The site on this target, a nitroreductase family protein from Myxococcota, posed a problem of mixed chemistry. Arginine and lysine side chains lay among methionines, prolines and aromatic rings, so a partner had to cover nonpolar surface while accommodating charged groups that are costly to strip of water. The binder was a 66-residue minibinder that met the site with two helices and their connecting loop. All structures and effects on binding described here were computed, and none was tested by experiment.

Target sequence: MARGALGVKRLDASARRLHAAHTMQLDTALSLRRSVRAFLPREVPRETLASIFARAQQSPSWCNIQPWRVWVASGEARVRLVAGLVEGAKARMPEPDVAFPGDYPEPYGTHRKQCGKALYEAMGVARDDMVGRHHAWMRNFVAFDAPHVAIVGIDRRFGLYAALDVGCWLQSVLLLATSEGVSTCAQAALATYPDVARKELGVGDDVQILFGIAMGYEDERAAANECRTTRGPLDANVTFVG

Starting binder sequence: MSETESEIELEILDEIEEAVKDILSELLDEIEYGDDSDVNPPEGEYLIFYIYNKFMKILEKLRNEI

This is the structural model for those sequences.
Amino acid sequence: MARGALGVKRLDASARRLHAAHTMQLDTALSLRRSVRAFLPREVPRETLASIFARAQQSPSWCNIQPWRVWVASGEARVRLVAGLVEGAKARMPEPDVAFPGDYPEPYGTHRKQCGKALYEAMGVARDDMVGRHHAWMRNFVAFDAPHVAIVGIDRRFGLYAALDVGCWLQSVLLLATSEGVSTCAQAALATYPDVARKELGVGDDVQILFGIAMGYEDERAAANECRTTRGPLDANVTFVG
Amino acid sequence: MSETESEIELEILDEIEEAVKDILSELLDEIEYGDDSDVNPPEGEYLIFYIYNKFMKILEKLRNEI
Repeated sequence: MARGALGVKRLDASARRLHAAHTMQLDTALSLRRSVRAFLPREVPRETLASIFARAQQSPSWCNIQPWRVWVASGEARVRLVAGLVEGAKARMPEPDVAFPGDYPEPYGTHRKQCGKALYEAMGVARDDMVGRHHAWMRNFVAFDAPHVAIVGIDRRFGLYAALDVGCWLQSVLLLATSEGVSTCAQAALATYPDVARKELGVGDDVQILFGIAMGYEDERAAANECRTTRGPLDANVTFVG
Repeated sequence: MSETESEIELEILDEIEEAVKDILSELLDEIEYGDDSDVNPPEGEYLIFYIYNKFMKILEKLRNEI
């Protein structure tokens, strides 16, 4: 990215936020986007949320079928959704519409363990602290205190390719939110008790719920938000054949 | 019931609580930090926290009766 000799420095956090609201380079959004696990109670303006989701409609899909179905809970609807999920987590085993992954074969099992270790260390939760680990676990079901929760699903008749389409849509949402200064965390945990979203948000039985998205403004003081994950080298995942 | 008897009962409940927490944290470690691929079902964390929640509720009830 080129900058004139005396323009506003990109590294100034305040200047970046103002610039991000109107113009953000793709590489900047990719580097800034991360999973935020503690949010301020301040709500995102409805027009900002609507803009993010409207622009995300440009996401590609096989045969352009656009299979994502989305319910965005705010205010009282968010409160009822979260209360039901917490009640479920305290009293019931999971009942997701789509089975959560089982074993992760190597090297992916190591990646999962490293991610979990980094998060607990950032939060200062000791391995023998059952109360602290339970508290950290339960924060998933309150969507990390985010004021907005999007529940995402597809028609029950769809399979793998529609889920890939939702993945493209999800990354578009995450990057667009980042460009607006809105933080996010995509969570499988929000799909653990789909009956709650059906009751509180009116999600139909024709939809299999895949995950949720916590959305709001980052609480930068929270230790959990200091966690950073790394990425492996290019040749771990990409082979050029020529 | 004497205060000494109640103190003994509460101490027993405290010891049971700590023993159960220790057991559950060890199981949770095997799921989250262990190298053992045999202990990695998708519901393992949910099961451990389900047991924890039920046990703590029972302890709360018993403490309230003392």

## Step 1: positions 24 and 33

The paired edit p.Leu24Glu/p.Tyr33Gln was expected to reduce affinity relative to the starting design, which was retained. In the binder's first helix, Leu24 had rested against target Met130, and Tyr33 against target Lys117 and Arg127. The variant could not be placed on the target with confidence, so its contacts were unknown. Both edits replaced largely nonpolar side chains with polar ones, a plausible cost that could not be assigned to either alone.

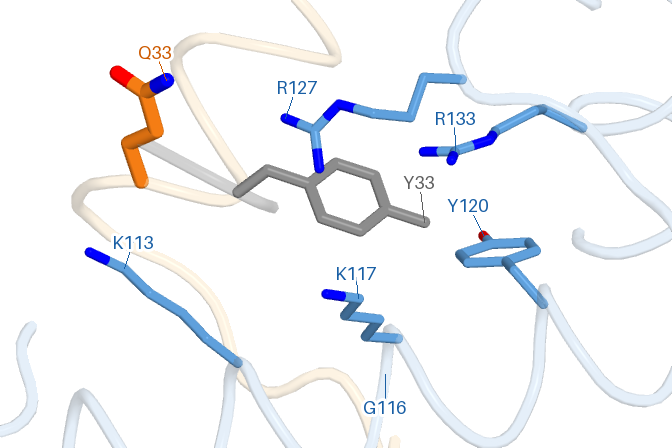
Binder edit p.Tyr33Gln near target Lys117, Tyr120 and Arg127, with the old side chain in gray, the new one in orange and target residues in blue. Only one of the repeated predictions is pictured each time, with dashes for its possible hydrogen bonds; the description keeps to bonds found in a majority of the models.

## Step 2: position 33

With p.Tyr33Phe, predicted affinity rose, and the variant became the best design so far. Phe33 kept the tyrosine's contacts with target Lys117 and Arg127 and also reached Lys113, Gly116 and Tyr120. Without its hydroxyl, the ring probably settled more readily among the aliphatic stems of the basic side chains. Elsewhere, binder Ser25 gained contact with target Asp128, while binder Pro42 lost touch with target Phe100.

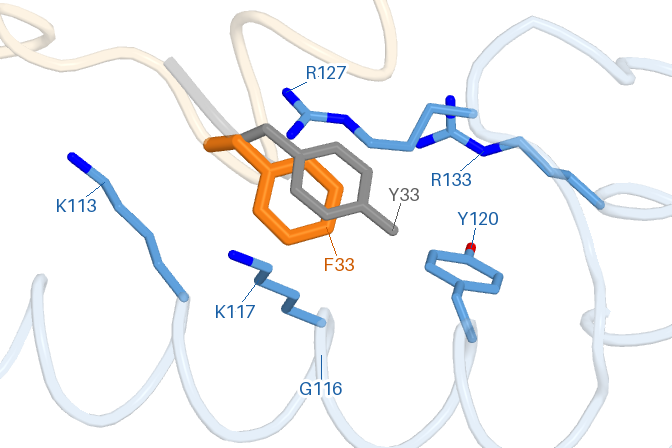
Binder edit p.Tyr33Phe among target Lys113, Gly116, Lys117, Tyr120 and Arg127.

## Step 3: positions 32 and 43

Computed binding was essentially unchanged by p.Glu32Asp/p.Glu43Phe, and neither edit was kept. In the first helix, binder Glu32 had packed against and hydrogen-bonded to target Tyr120 while forming a salt bridge with Arg133. The shorter Asp32 lost Tyr120, kept the bridge, and added a salt bridge and a backbone hydrogen bond to target Arg112. In the second helix, binder Phe43 extended the glutamate's contact with target Pro94 to Pro96 and Phe100. Gains and losses may have cancelled.

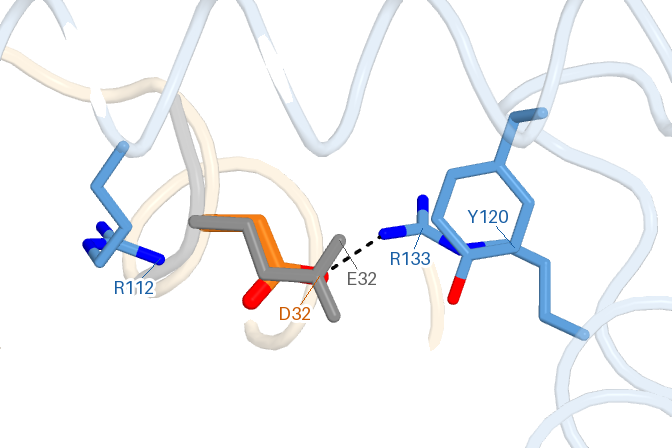
Binder edit p.Glu32Asp beside target Arg112, Tyr120 and Arg133.

## Step 4: position 43

The single edit p.Glu43Leu was predicted to be tolerated, without benefit, and was not retained. Binder Glu43 had lain against target Pro94, whereas leucine only grazed Met93 and Pro94. This suggested a peripheral position where a nonpolar side chain found little to cover.

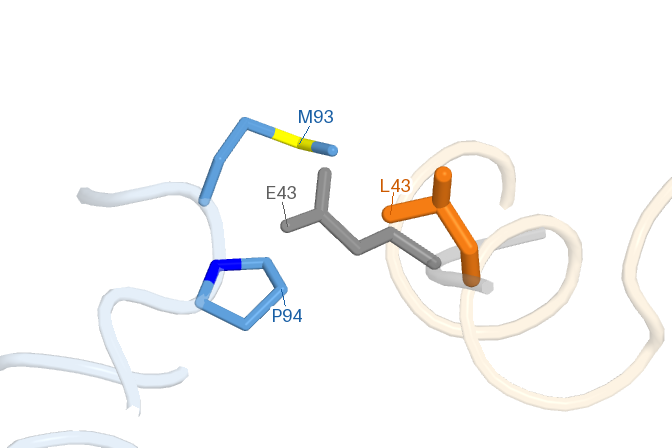
Binder edit p.Glu43Leu near target Met93 and Pro94.

## Step 5: positions 43 and 52

Predicted affinity fell with p.Glu43Arg/p.Tyr52His, and the pair was discarded. Binder Arg43 touched target Phe100 in place of Pro94. Further along the second helix, His52 kept the tyrosine's contacts with target Met130 and His134, added Val131, and hydrogen-bonded to His134. Binder Asn53 meanwhile lost both its packing and its hydrogen bond with that histidine. The new bond may merely have displaced an existing one, and arginine added positive charge near a basic surface, but the two effects were not separated.

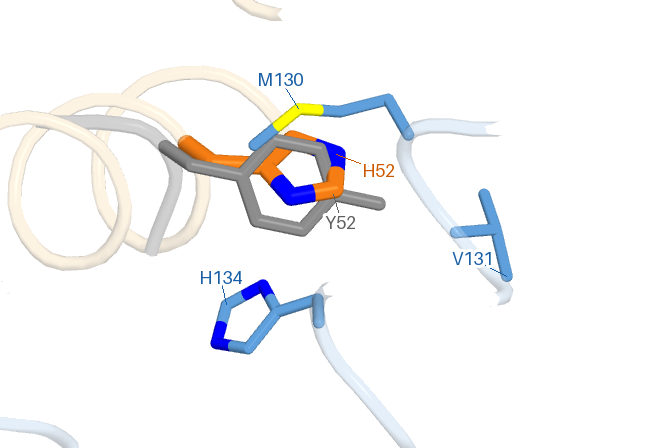
Binder edit p.Tyr52His beside target Met130, Val131 and His134.

## Step 6: position 11

The charge reversal p.Glu11Lys left predicted affinity about the same and was not carried forward. Neither side chain at this position in the binder's first helix made a persistent contact with the target, consistent with the lack of effect.

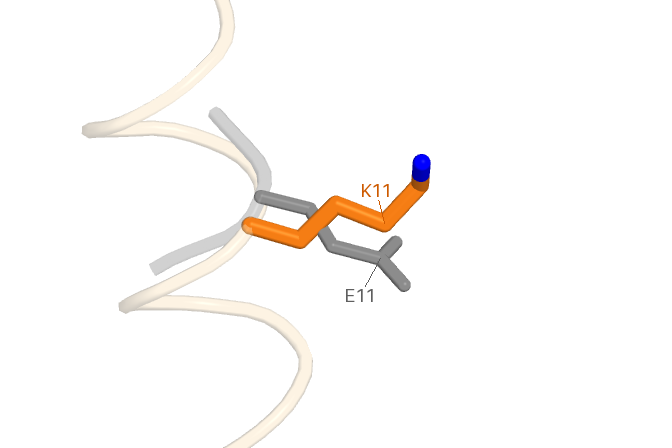
Binder edit p.Glu11Lys, with no target residue close enough to be drawn.

## Step 7: position 32

The edit p.Glu32Leu was computed to be favorable and joined Phe33 in the best design so far. Binder Glu32 had engaged target Tyr120 and Arg133; leucine gave up these interactions and made a backbone hydrogen bond to target Arg112. Binder Pro42 also regained contact with target Phe100. The backbone bond alone was an unlikely explanation, since Asp32 had made it too. One inference was that a carboxylate here cost more in desolvation, or in repulsion from binder Asp29, than its salt bridge repaid.

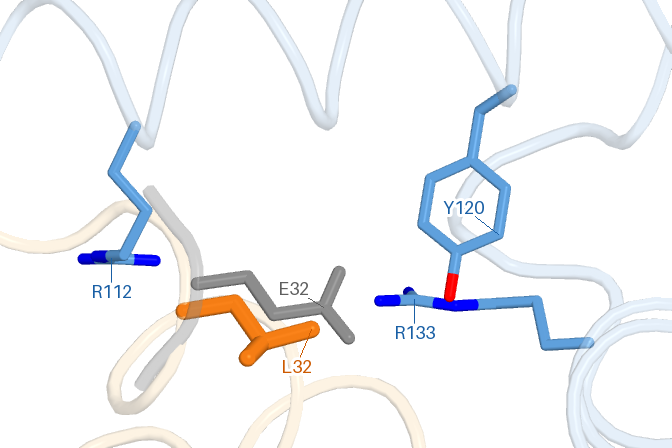
Binder edit p.Glu32Leu beside target Arg112, Tyr120 and Arg133.

## Step 8: position 49

No appreciable change in computed binding followed p.Phe49Tyr, so phenylalanine stayed. In the binder's second helix, both rings packed against target Met130, Arg133, His134 and Trp137. The tyrosine hydroxyl added a hydrogen bond to the backbone of Arg133, which perhaps only compensated for the water it had to shed.

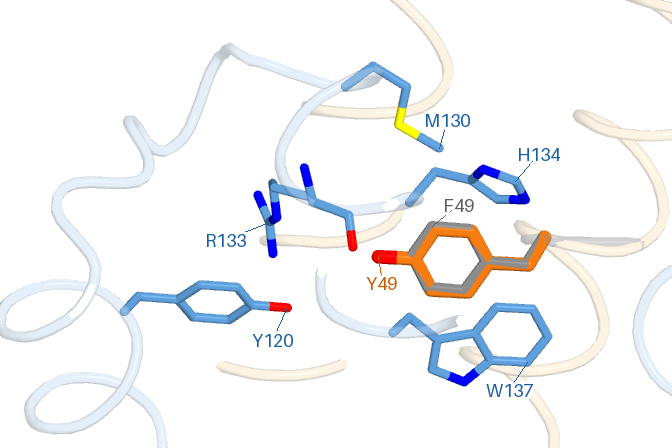
Binder edit p.Phe49Tyr among target Met130, Arg133, His134 and Trp137.

## Step 9: position 28

The edit p.Leu28Gln was predicted to be damaging and was dropped. Leu28, in the binder's first helix, had packed against target Arg133, and glutamine exchanged that packing for a hydrogen bond to the same residue. At this position, nonpolar cover for the arginine appeared to be worth more than a polar partner.

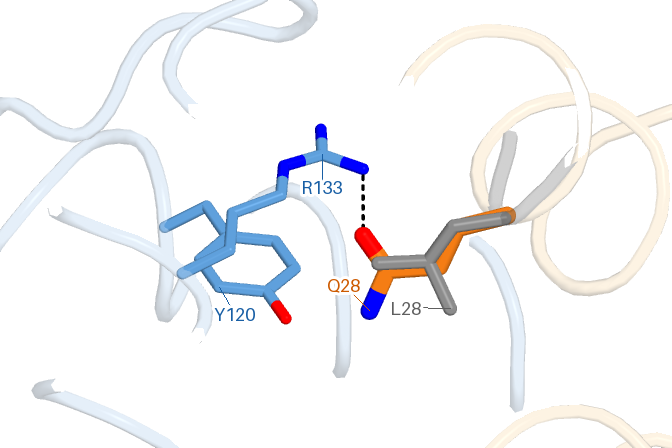
Binder edit p.Leu28Gln near target Tyr120 and Arg133.

## Step 10: position 33

Computed binding went down sharply with p.Phe33Gly, and the best design so far was unchanged. The binder's ring had spanned target Lys113, Gly116, Lys117, Tyr120 and Arg127, whereas glycine made only glancing contact with Lys113. Binder Ser25 also lost target Asp128, Leu32 lost its backbone bond to target Arg112, and Asp35 lost a salt bridge with target Lys113. The ring thus seemed to anchor the whole end of the first helix, which glycine's flexibility may have loosened further.

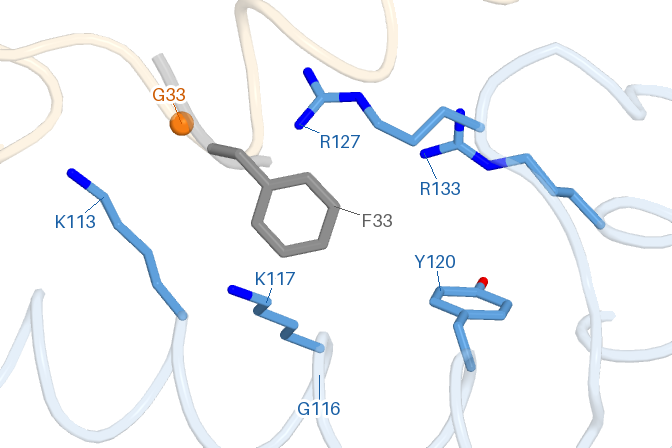
Binder edit p.Phe33Gly among target Lys113, Gly116, Lys117, Tyr120 and Arg127.

## Step 11: positions 42 and 49

Together, p.Pro42Asp/p.Phe49His were expected to enhance affinity, and both entered the best design so far. Near the start of the second helix, binder Asp42 kept the proline's contact with target Phe100 and added packing and a hydrogen bond with target Tyr104, which binder Pro41 now also touched. Binder His49 gave up the phenylalanine's contacts with target Met130 and Arg133, remained against His134 and Trp137, and hydrogen-bonded to His134. Binder Asn53 lost its bond to the backbone of target Ala89. Either new hydrogen bond could have contributed, as neither edit was examined alone.

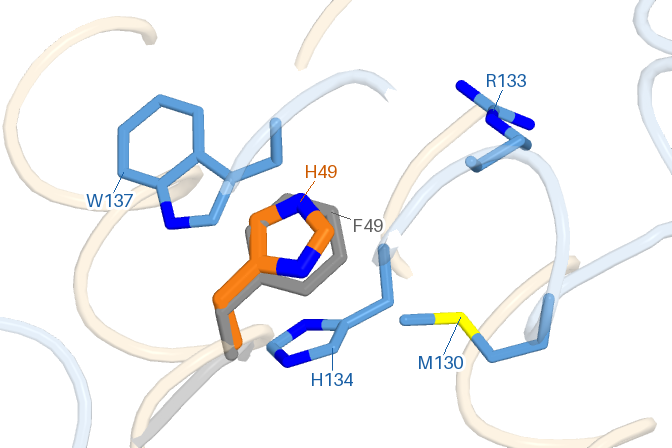
Binder edit p.Phe49His beside target Met130, Arg133, His134 and Trp137.

## Step 12: position 6

The effect of p.Ser6Asp was computed to be neutral, and serine was retained. This position lay early in the binder's first helix, where neither residue held a stable contact with the target. The added negative charge was presumably too distant to matter.

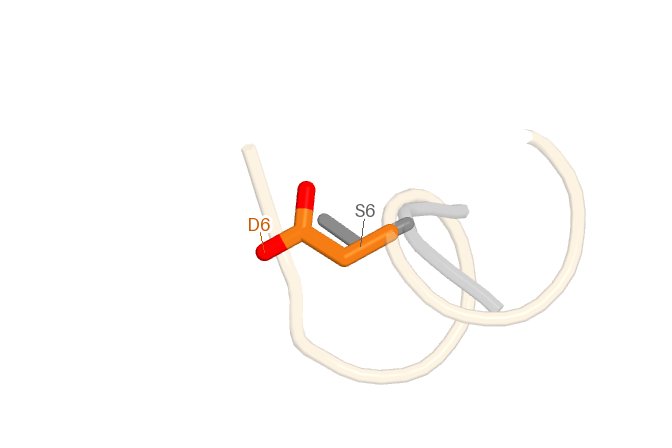
Binder edit p.Ser6Asp, with no target residue near enough to be shown.

## Step 13: positions 46 and 47

The combination p.Tyr46Arg/p.Leu47Phe was computed to be unfavorable and was set aside. In the second helix, binder Tyr46 had nestled among target Pro94, Phe100, Trp137, Phe141 and Thr192, hydrogen-bonding to the threonine. Arginine kept Pro94, Phe100 and Trp137 but lost Phe141 and Thr192. Binder residue 47 touched target Met93 as either leucine or phenylalanine. Replacing a ring with a charge in an aromatic pocket was the likelier cause, although that edit was not isolated.

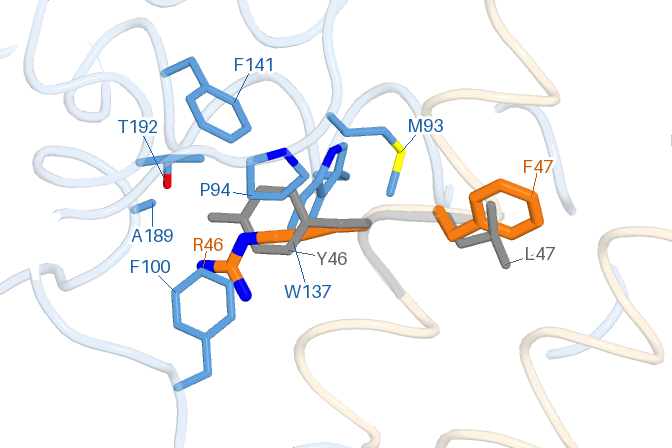
Binder edits p.Tyr46Arg/p.Leu47Phe among target Met93, Pro94, Phe100, Trp137, Phe141 and Thr192.

## Step 14: positions 29 and 48

Predicted affinity fell steeply with p.Asp29Ser/p.Ile48Trp, and both edits were rejected. In the first helix, binder Asp29 had formed salt bridges with target Arg127 and Arg133; in the second, Ile48 had only brushed target Met130. No reliable binding arrangement emerged for the variant. Serine could not supply the lost charge, and tryptophan may have crowded the interface or the binder's own helices, but these explanations remained conjectural.

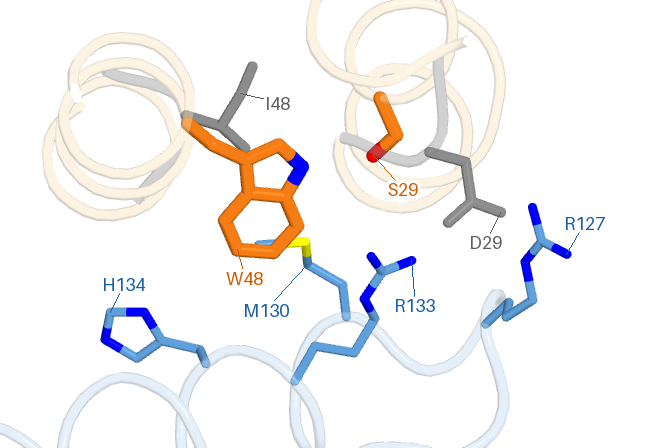
Binder edits p.Asp29Ser/p.Ile48Trp, overlaid on the earlier design's pose, near target Arg127, Met130, Arg133 and His134.

## Step 15: position 32

With p.Leu32Gln, computed binding held roughly level, and leucine was kept. Binder Gln32 preserved the backbone hydrogen bond to target Arg112 and added a hydrogen bond to target Arg133. That a neutral polar residue matched leucine suggested that the predicted gain in step 7 came from removing the negative charge more than from adding hydrophobicity.

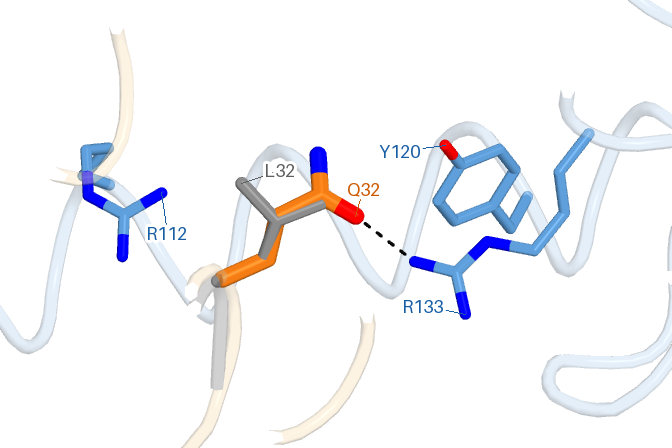
Binder edit p.Leu32Gln beside target Arg112, Tyr120 and Arg133.

## The resulting design

The best design overall was that of step 11, carrying p.Glu32Leu/p.Tyr33Phe/p.Pro42Asp/p.Phe49His. Its predicted affinity was far above that of the starting design, and its interface was modeled with confidence.

Final binder sequence: MSETESEIELEILDEIEEAVKDILSELLDEILFGDDSDVNPDEGEYLIHYIYNKFMKILEKLRNEI

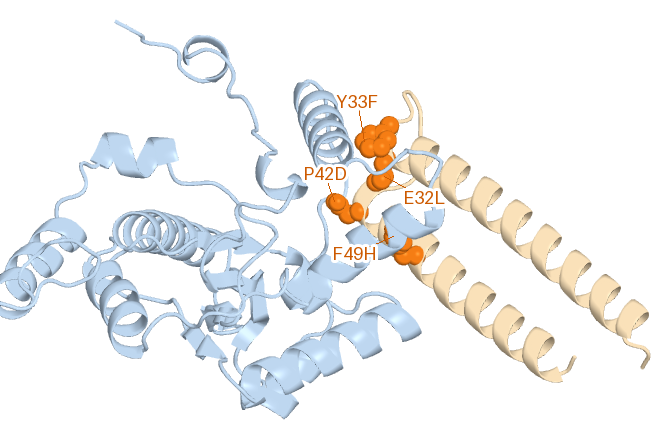
The final complex, with the target in pale blue, the binder in pale orange and the side chains that differ from the start as orange spheres.

On the binder's first helix, the predictions favored phenylalanine at position 33, set against the target surface from Lys113 to Tyr120, an uncharged residue at 32, and leucine at 28 against target Arg133. Edited only in pairs, and so less firmly supported, were binder Leu24 against target Met130 and binder Asp29 bridging target Arg127 and Arg133.

On the second helix, they favored binder Tyr46 in the pocket lined by target Trp137, Phe141 and Thr192, a ring at 49 against target His134 and Trp137, and the combination of binder Asp42 and His49, hydrogen-bonded to target Tyr104 and His134. Binder Tyr52 and Asn53 completed the contacts around His134. Binder positions 6 and 11 appeared indifferent, and position 43 accepted nonpolar residues without gain.

The predictions argued against removing the ring at binder position 33, making 28 polar or leaving a carboxylate at 32, and more tentatively against a charge at 24 or 46, loss of the acid at 29, or extra bulk at 48. Overall, they favored close nonpolar packing, even against the target's basic residues, while an added hydrogen bond did not by itself ensure a gain.